Researcher: The target is the major tail protein: MKDYTYTIEVKGKTKKKTVLTFFYKGEKFGTRTSTKPPEAFEAYAVVEEPGQAPGILAVGKIKTCEQNTREMNNFYSRTGRQEKAFTILLK
The starting antibody Fv is: VH: EVQLQQSGAELVKPGASVKLSCTSSGFTSNFYFMQWVKQRPEEGLEWIGRIFQNTGRTKYDPKFQGKATITVDTSSNTAYLQLNSLTSEDTALYYCTREDPESFILFEYWGQGTLVTVSA VL: DIQMTQSPASLSASVGETVTITCRASGNINGFLSWFQQKQGKSPQLLVYSSSKLVDGVPSRFSGSGSGTQYSLKINSLQPEDFGTYYCQHNYGSTITFGGGTKLEIK

Here is the predicted structure of the unmutated complex.
């Protein structure tokens, strides 16, 4: 998914806040803040719908994001929805 | 024992706004739609729109763009329908409805409906 | 958006008869069509989803069929409790549209 980019920053005086910012075609569409260190985040999952900006479905471990992606795409397929989910690896 | 419990009837003046609620209980899934349906006696059922609880994203029928705003409070498992600039055309029964989270059958569970009456 | 044409608008039948209600979509809805029953003063109840699948607890005298743009609900051997209004609904794609309804009156 080459149109998706992200940044990861460690913020706060104690450096204990991890902030992930997500972009689609250069436009910010989501932010997540966590107390976990940056290396805890391996992937994120997004939802796309025609005519709307993407949404964040999950952020974290690869297996968790892939599971959420499969489950949501099954729901979308079985219910005739136009939404699609994707897992995107960090780095 | 899944339930959708809707807020009570509303009597409101033209031009006002109203906010209806729908609280769900007994469901096991984090991923579902809450959908809203309007019913006037002569026109049958009209889909207003839905909210995807997981992301907060909404979709509306074009006829309700600007009229309706759907929101959710995940901590109380409550969805809301706000109706703006009320007219006599908005006098109707309003239902919330959602899918079964295990079978993914859309519109399987319905609330009891909330009557909104717009009167001068 | 896809429009739903439901017919007939009203129907009278006797107990024991078989009736058929139809819905036509203005475009292909790939079998994502549901049927609802609404009794006076009650919330709608889903009877059929995905064109032909019955919700658990719905009597087998109800059956749905169709594909593409043409769909039907058949009620065999009508019972007094089948009185009410029936709605089809397409739920394919980005929006959802109900048919205009069919009022079933028992003679």
């Amino acid at each position: 998914m080459k149109d998706y980019t992200y940044t990861i920053e460690v913020k706060g005086k104690t450096k204990k806040k991890t902030v992930l910012t997500f972009f689609y075609k250069g436009e910010k569409f989501g932010t997540r803040t966590s107390t976990k260190p940056p290396e805890a985040f391996e992937a994120y999952a997004v939802v796309e719908e025609p005519g709307q900006a993407p949404g964040i479905l999950a952020v974290g471990k690869i297996k968790t994001c892939e599971q959420n992606t499969r489950e949501m795409n099954n729901f979308y397929s079985r219910t005739g929805r136009q939404e699609k989910a994707f897992t995107i690896l960090l780095k | 024992e899944v339930q959708l419990q809707q807020s009570g009837a509303e009597l409101v003046k033209p031009g006002a706004s109203v906010k209806l609620s729908c609280t769900s209980s007994g469901f096991t899934s984090n991923f579902y739609f809450m959908q809203w349906v309007k019913q006037r006696p002569e026109e049958g059922l009209e889909w207003i729109g839905r909210i995807f609880q997981n992301t907060g994203r909404t979709k509306y029928d074009p006829k309700f763009q600007g009229k309706a705003t759907i929101t959710v409070d995940t901590s109380s498992n409550t969805a809301y329908l706000q109706l703006n600039s009320l007219t006599s055309e908005d006098t109707a029964l309003y239902y919330c409805t959602r899918e079964d989270p295990e079978s993914f059958i859309l519109f399987e569970y319905w609330g009891q409906g909330t009557l909104v009456t717009v009167s001068a | 958006d896809i429009q739903m044409t439901q017919s007939p608008a009203s129907l009278s039948a006797s107990v024991g008869e078989t009736v058929t209600i139809t819905c036509r979509a203005s475009g292909n809805i790939n079998g994502f069509l549901s049927w609802f029953q609404q009794k006076q003063g009650k919330s709608p109840q889903l009877l059929v989803y995905s064109s032909s699948k019955l919700v658990d607890g719905v009597p087998s005298r109800f059956s749905g069929s169709g594909s593409g743009t043409q769909y039907s609900l058949k009620i065999n051997s009508l019972q007094p409790e089948d009185f009410g209004t029936y709605y089809c609904q397409h739920n394919y794609g980005s929006t959802i549209t109900f048919g205009g309804g069919t009022k079933l009156e028992i003679k």
Where do they meet?

Modeller: VH covers a target helix containing M72, F75, R78 and T79, and reaches E49 on a strand. VL meets the loop after that helix, around G80 and R81. Numbering is sequential along each chain, and residues without VH or VL are the target's. All structures and outcomes here are computed, not measured, so real binding may differ.

Researcher: What do VH E99I and VL N91D do?

Modeller: The variant ranks far worse than the start, our reference until something outranks it. VH E99 lay against F75, and the VL N91 backbone hydrogen-bonded to R81. The variant cannot be placed reliably, so the cause is unclear.

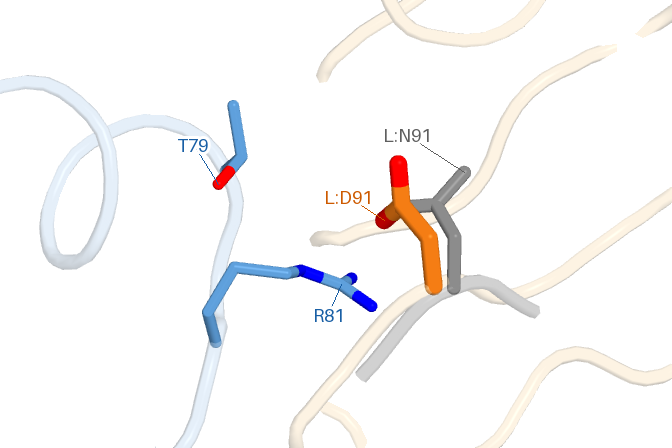
VL N91D, overlaid on the earlier pose near T79 and R81, with the old side chain gray, the new orange and target residues blue. These views use one predicted model apiece and draw its polar contacts as dashes; the text counts only contacts that most of the models share.

Researcher: And VH F33Y with VL S94G?

Modeller: It scores far below the reference. VH F33 contacted F75 and R81, while VL S94 grazed Q82. Again no dependable pose emerges to explain it.

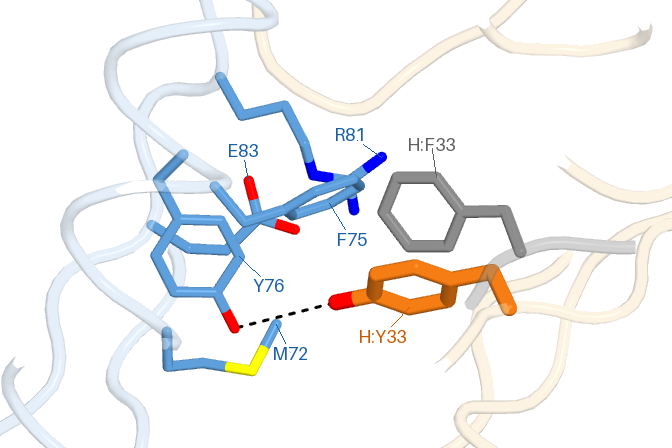
VH F33Y near F75, Y76 and R81.

Researcher: What about VH P101V and VH F104L?

Modeller: This pair ranks far better and becomes the reference. VH P101 had no stable contact, whereas valine nestles against E71, M72 and F75, its backbone bonding to R78. VH L104 keeps R78 but leaves F75, and several R81 contacts disappear elsewhere. A closer fit along the helix plausibly outweighs those losses, though neither substitution is isolated.

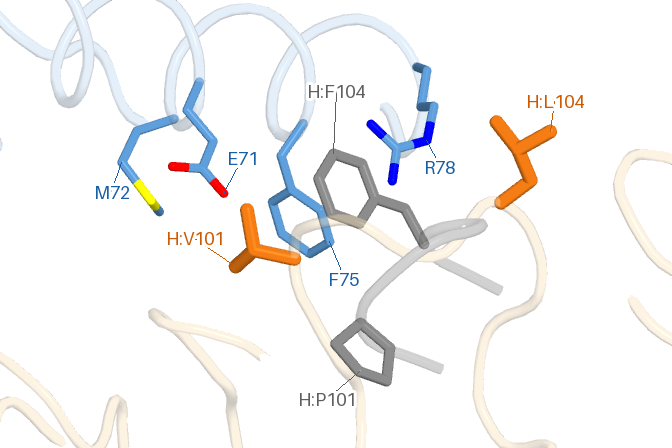
VH P101V and VH F104L near E71, M72, F75 and R78, with the old binder overlaid on the new pose.

Researcher: How do VH N54G, VH V101F, VH L106G and VL N91R fare?

Modeller: They are computed to be strongly unfavorable. VH V101 and VH L106 both rested on the helix; the other two made only marginal contact. Disrupted helix packing is possible, but there is no trustworthy pose to confirm it.

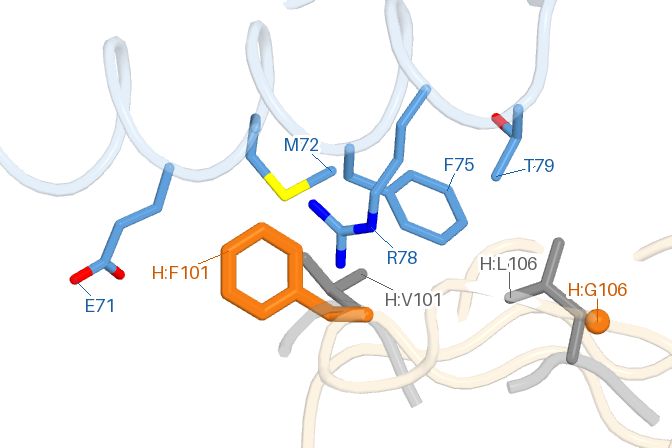
VH V101F and VH L106G near M72, F75 and T79.

Researcher: And VH R50Q with VH N54D?

Modeller: The variant is predicted to bind far worse. Glutamine replaces a like-charge encounter with R81 by a hydrogen bond, but forfeits the E83 salt bridge. VH D54 puts a charge beside hydrophobic L57, which VH F31 stops contacting. Either substitution could be costly.

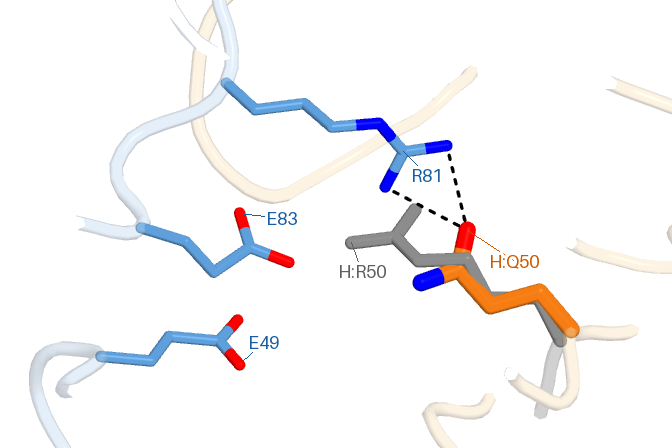
VH R50Q near E49, R81 and E83.

Researcher: What of VL N91T and VL G93K?

Modeller: They score above the reference and are carried forward. VL T91 still skims T79, and VL K93 keeps the backbone-to-backbone hydrogen bond with G80, so the contacts do not explain the gain.

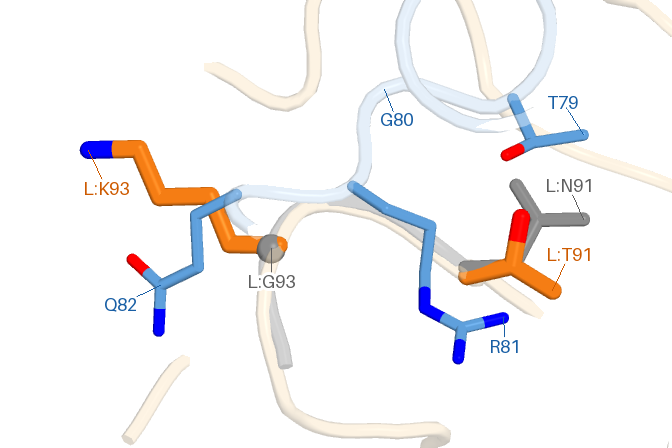
VL G93K and VL N91T near T79, G80 and Q82.

Researcher: And VH F52L with VH E102R?

Modeller: The ranking is about level, so the reference stays. Arginine turns a like-charge pairing with E71 into a salt bridge, while the smaller leucine keeps M72 but loses L57. The effects may cancel.

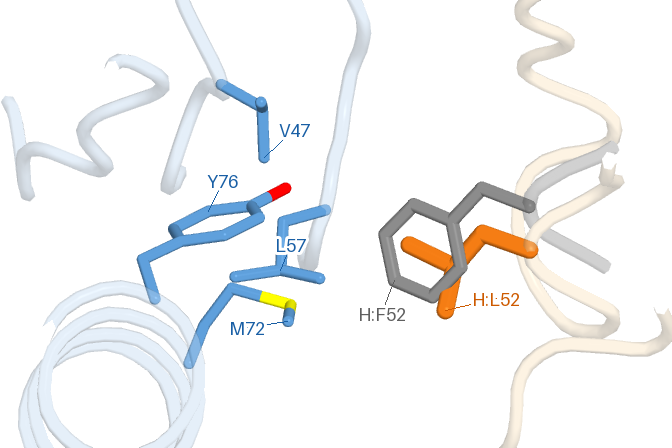
VH F52L near L57 and M72.

Researcher: What happens with VH V101F and VL K93G?

Modeller: That ranks far worse. Phenylalanine retains M72 and F75 but loses E71 and the R78 bond, while VH F31 and VH F33 both leave M72. The ring may crowd its neighbors. VL G93 keeps the G80 bond, though this reversion could also contribute.

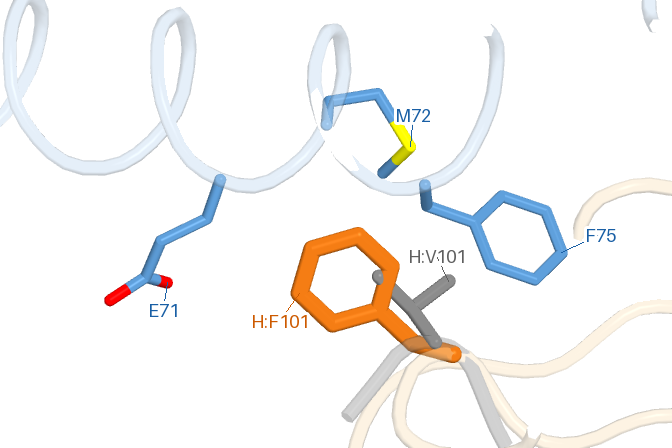
VH V101F near E71, M72 and F75.

Researcher: And VH K59L with VL Y92N?

Modeller: It scores far below the reference. Leucine cannot make lysine's salt bridge to E49, and asparagine only brushes G80, where tyrosine packed. VL K93 also loses its G80 bond, so two separate patches appear to suffer.

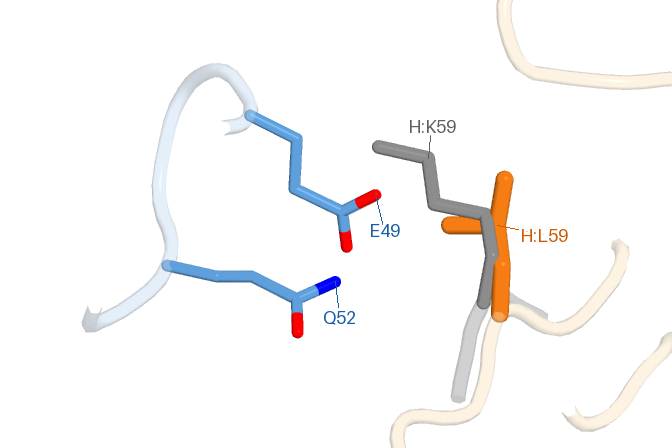
VH K59L near E49 and Q52.

Researcher: How about VH R57Q, VH V101F, VH E102S and VL K93L?

Modeller: Together they are computed to be highly unfavorable. VH Q57 trades E49 and Q52 for V47 and G55, VH S102 leaves E71, and VL L93 gains Q82. VH F101 keeps the R78 bond this time, but again loses E71 as VH F33 loses M72. That fits crowding without proving it.

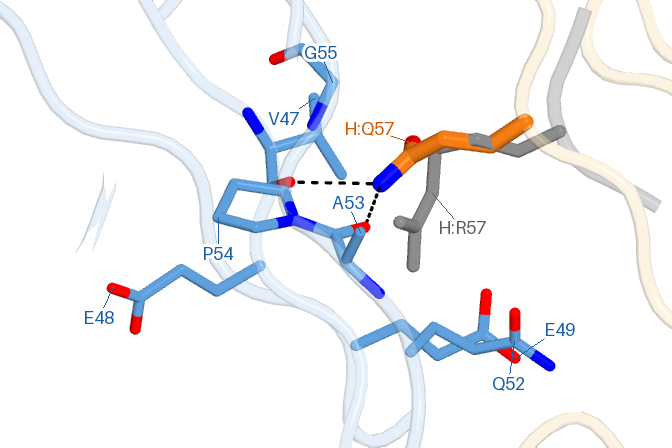
VH R57Q near V47, E49, Q52 and A53.

Researcher: And VH F31Y, VH R50N, VH R57I and VL F32Y?

Modeller: This variant is predicted to bind much worse. VH N50 loses R81, and VH I57 gives up the E49 salt bridge and hydrogen bonds to Q52 and A53. VH Y31 gains an N68 hydrogen bond but loses E71; VL Y32 packs as before. Stripping both arginines' contacts is a likely cost, despite new bonds to E83 elsewhere.

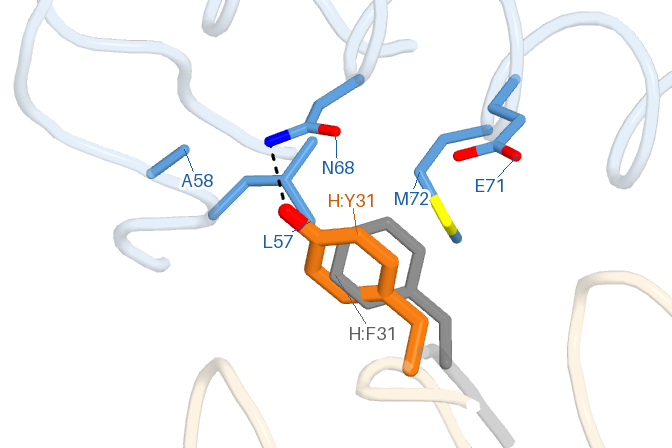
VH F31Y near L57, N68, E71 and M72.

Researcher: What about VH R57Q with VH S103T?

Modeller: It ranks better and becomes the reference. Glutamine hydrogen-bonds to the V47 and A53 backbones and lies against V47 and G55. VH R50 takes over the E49 salt bridge, and VH T55 gains V47 and I56, although VH T103 loses serine's backbone bond to R78. The shorter glutamine may let its loop settle against the strands, suggesting its earlier poor showing came from accompanying substitutions.

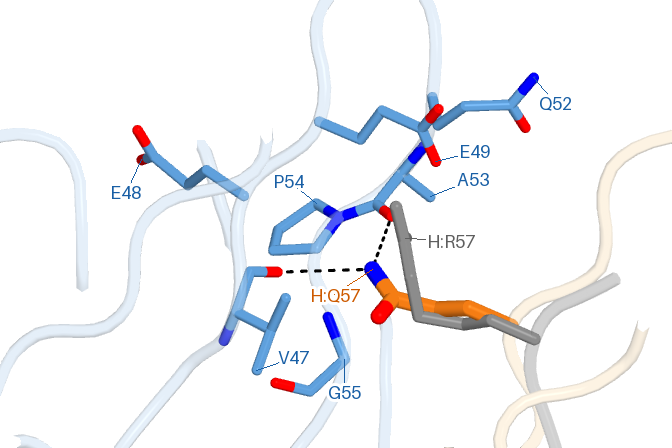
VH R57Q near V47, E49, A53 and G55.

Researcher: And VH Q57R with VL unchanged and VH L106G?

Modeller: That scores below the reference. Arginine regains E49 and Q52, but its loop loses V47 and I56. Glycine has no side chain to replace leucine against F75 and T79. Both packing losses may matter.

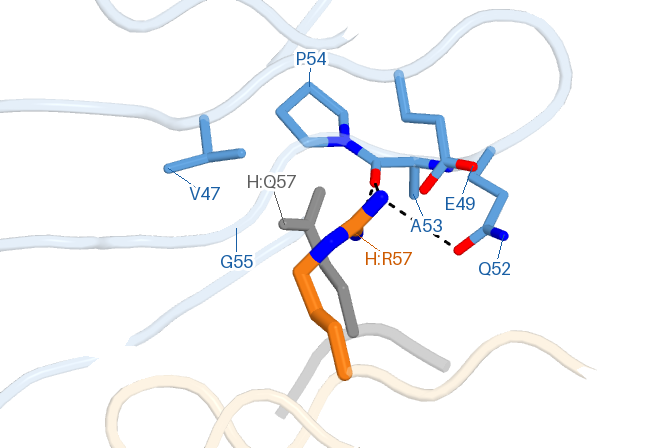
VH Q57R near V47, E49 and Q52.

Researcher: What do VH F31K, VH F33Y, VH N54V and VH E102K do?

Modeller: They are computed to be favorable, and all four join the reference. VH K31 exchanges L57 and M72 packing for an E71 salt bridge and an N68 hydrogen bond. VH Y33 leaves M72 but hydrogen-bonds to Y76, VH V54 meets L57, and VH K102 replaces a negative charge beside E71. Better charge and polar matching probably helps, though individual shares are unknown.

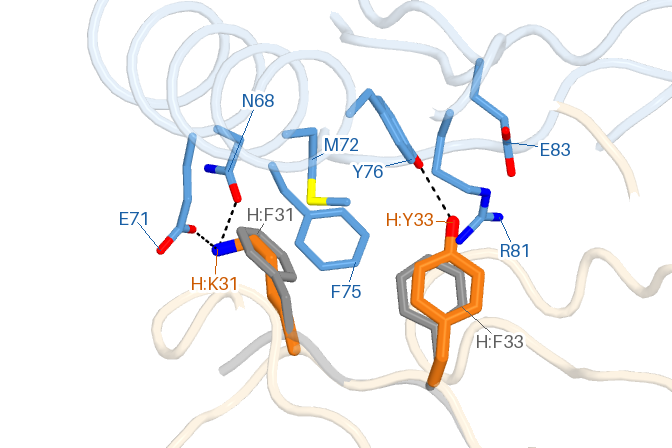
VH F33Y and VH F31K near N68, E71, F75 and Y76.

Researcher: And VL S51A with VL S94G?

Modeller: The ranking is essentially unchanged, and neither is kept. VL position 51 has no lasting contact either way. VL G94 loses serine's Q82 contact and VL Y92 leaves G80, apparently at little cost.

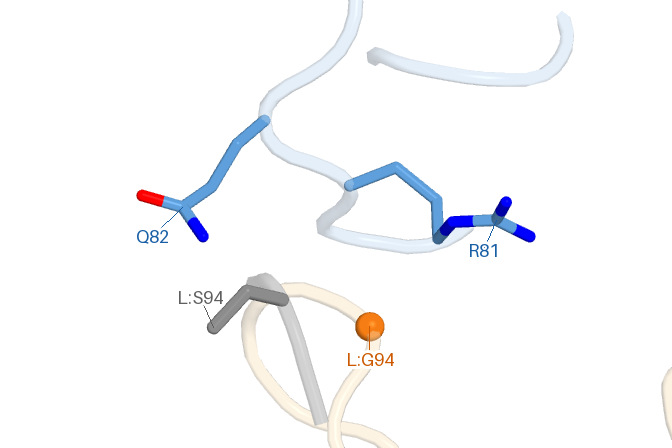
VL S94G near R81 and Q82.

Researcher: Which design ranks best overall?

Modeller: The one combining VH F31K, F33Y, N54V, R57Q, P101V, E102K, S103T and F104L with VL N91T and G93K. It ranks far better than the start, with a confidently predicted interface: VH: EVQLQQSGAELVKPGASVKLSCTSSGFTSNKYYMQWVKQRPEEGLEWIGRIFQVTGQTKYDPKFQGKATITVDTSSNTAYLQLNSLTSEDTALYYCTREDVKTLILFEYWGQGTLVTVSA VL: DIQMTQSPASLSASVGETVTITCRASGNINGFLSWFQQKQGKSPQLLVYSSSKLVDGVPSRFSGSGSGTQYSLKINSLQPEDFGTYYCQHTYKSTITFGGGTKLEIK

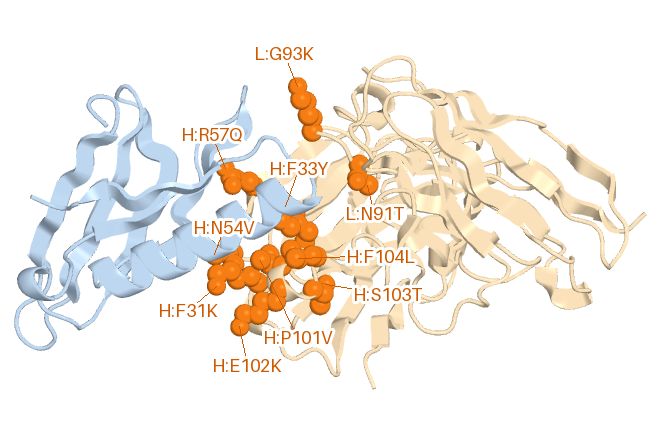
The final complex, with target pale blue, binder pale orange and side chains differing from the start as orange spheres.

Researcher: What does this target want from a binder?

Modeller: The predictions favor aliphatic side chains at VH 101, 104 and 106 around F75, with aromatics at VH 33 and 52. Around that core, they favor positive charge near E71 at VH 31 and 102, VH R50 pairing with E49 and E83, VH Q57 bonding to target backbone, and VH V54 against L57. VL F32 and the VL K93 backbone hold G80.

They disfavor variants with phenylalanine at VH 101, glycine at VH 106, a neutral replacement for VH R50, or VH K59L with VL Y92N. Because the substitutions come in groups, each single-position preference remains an inference.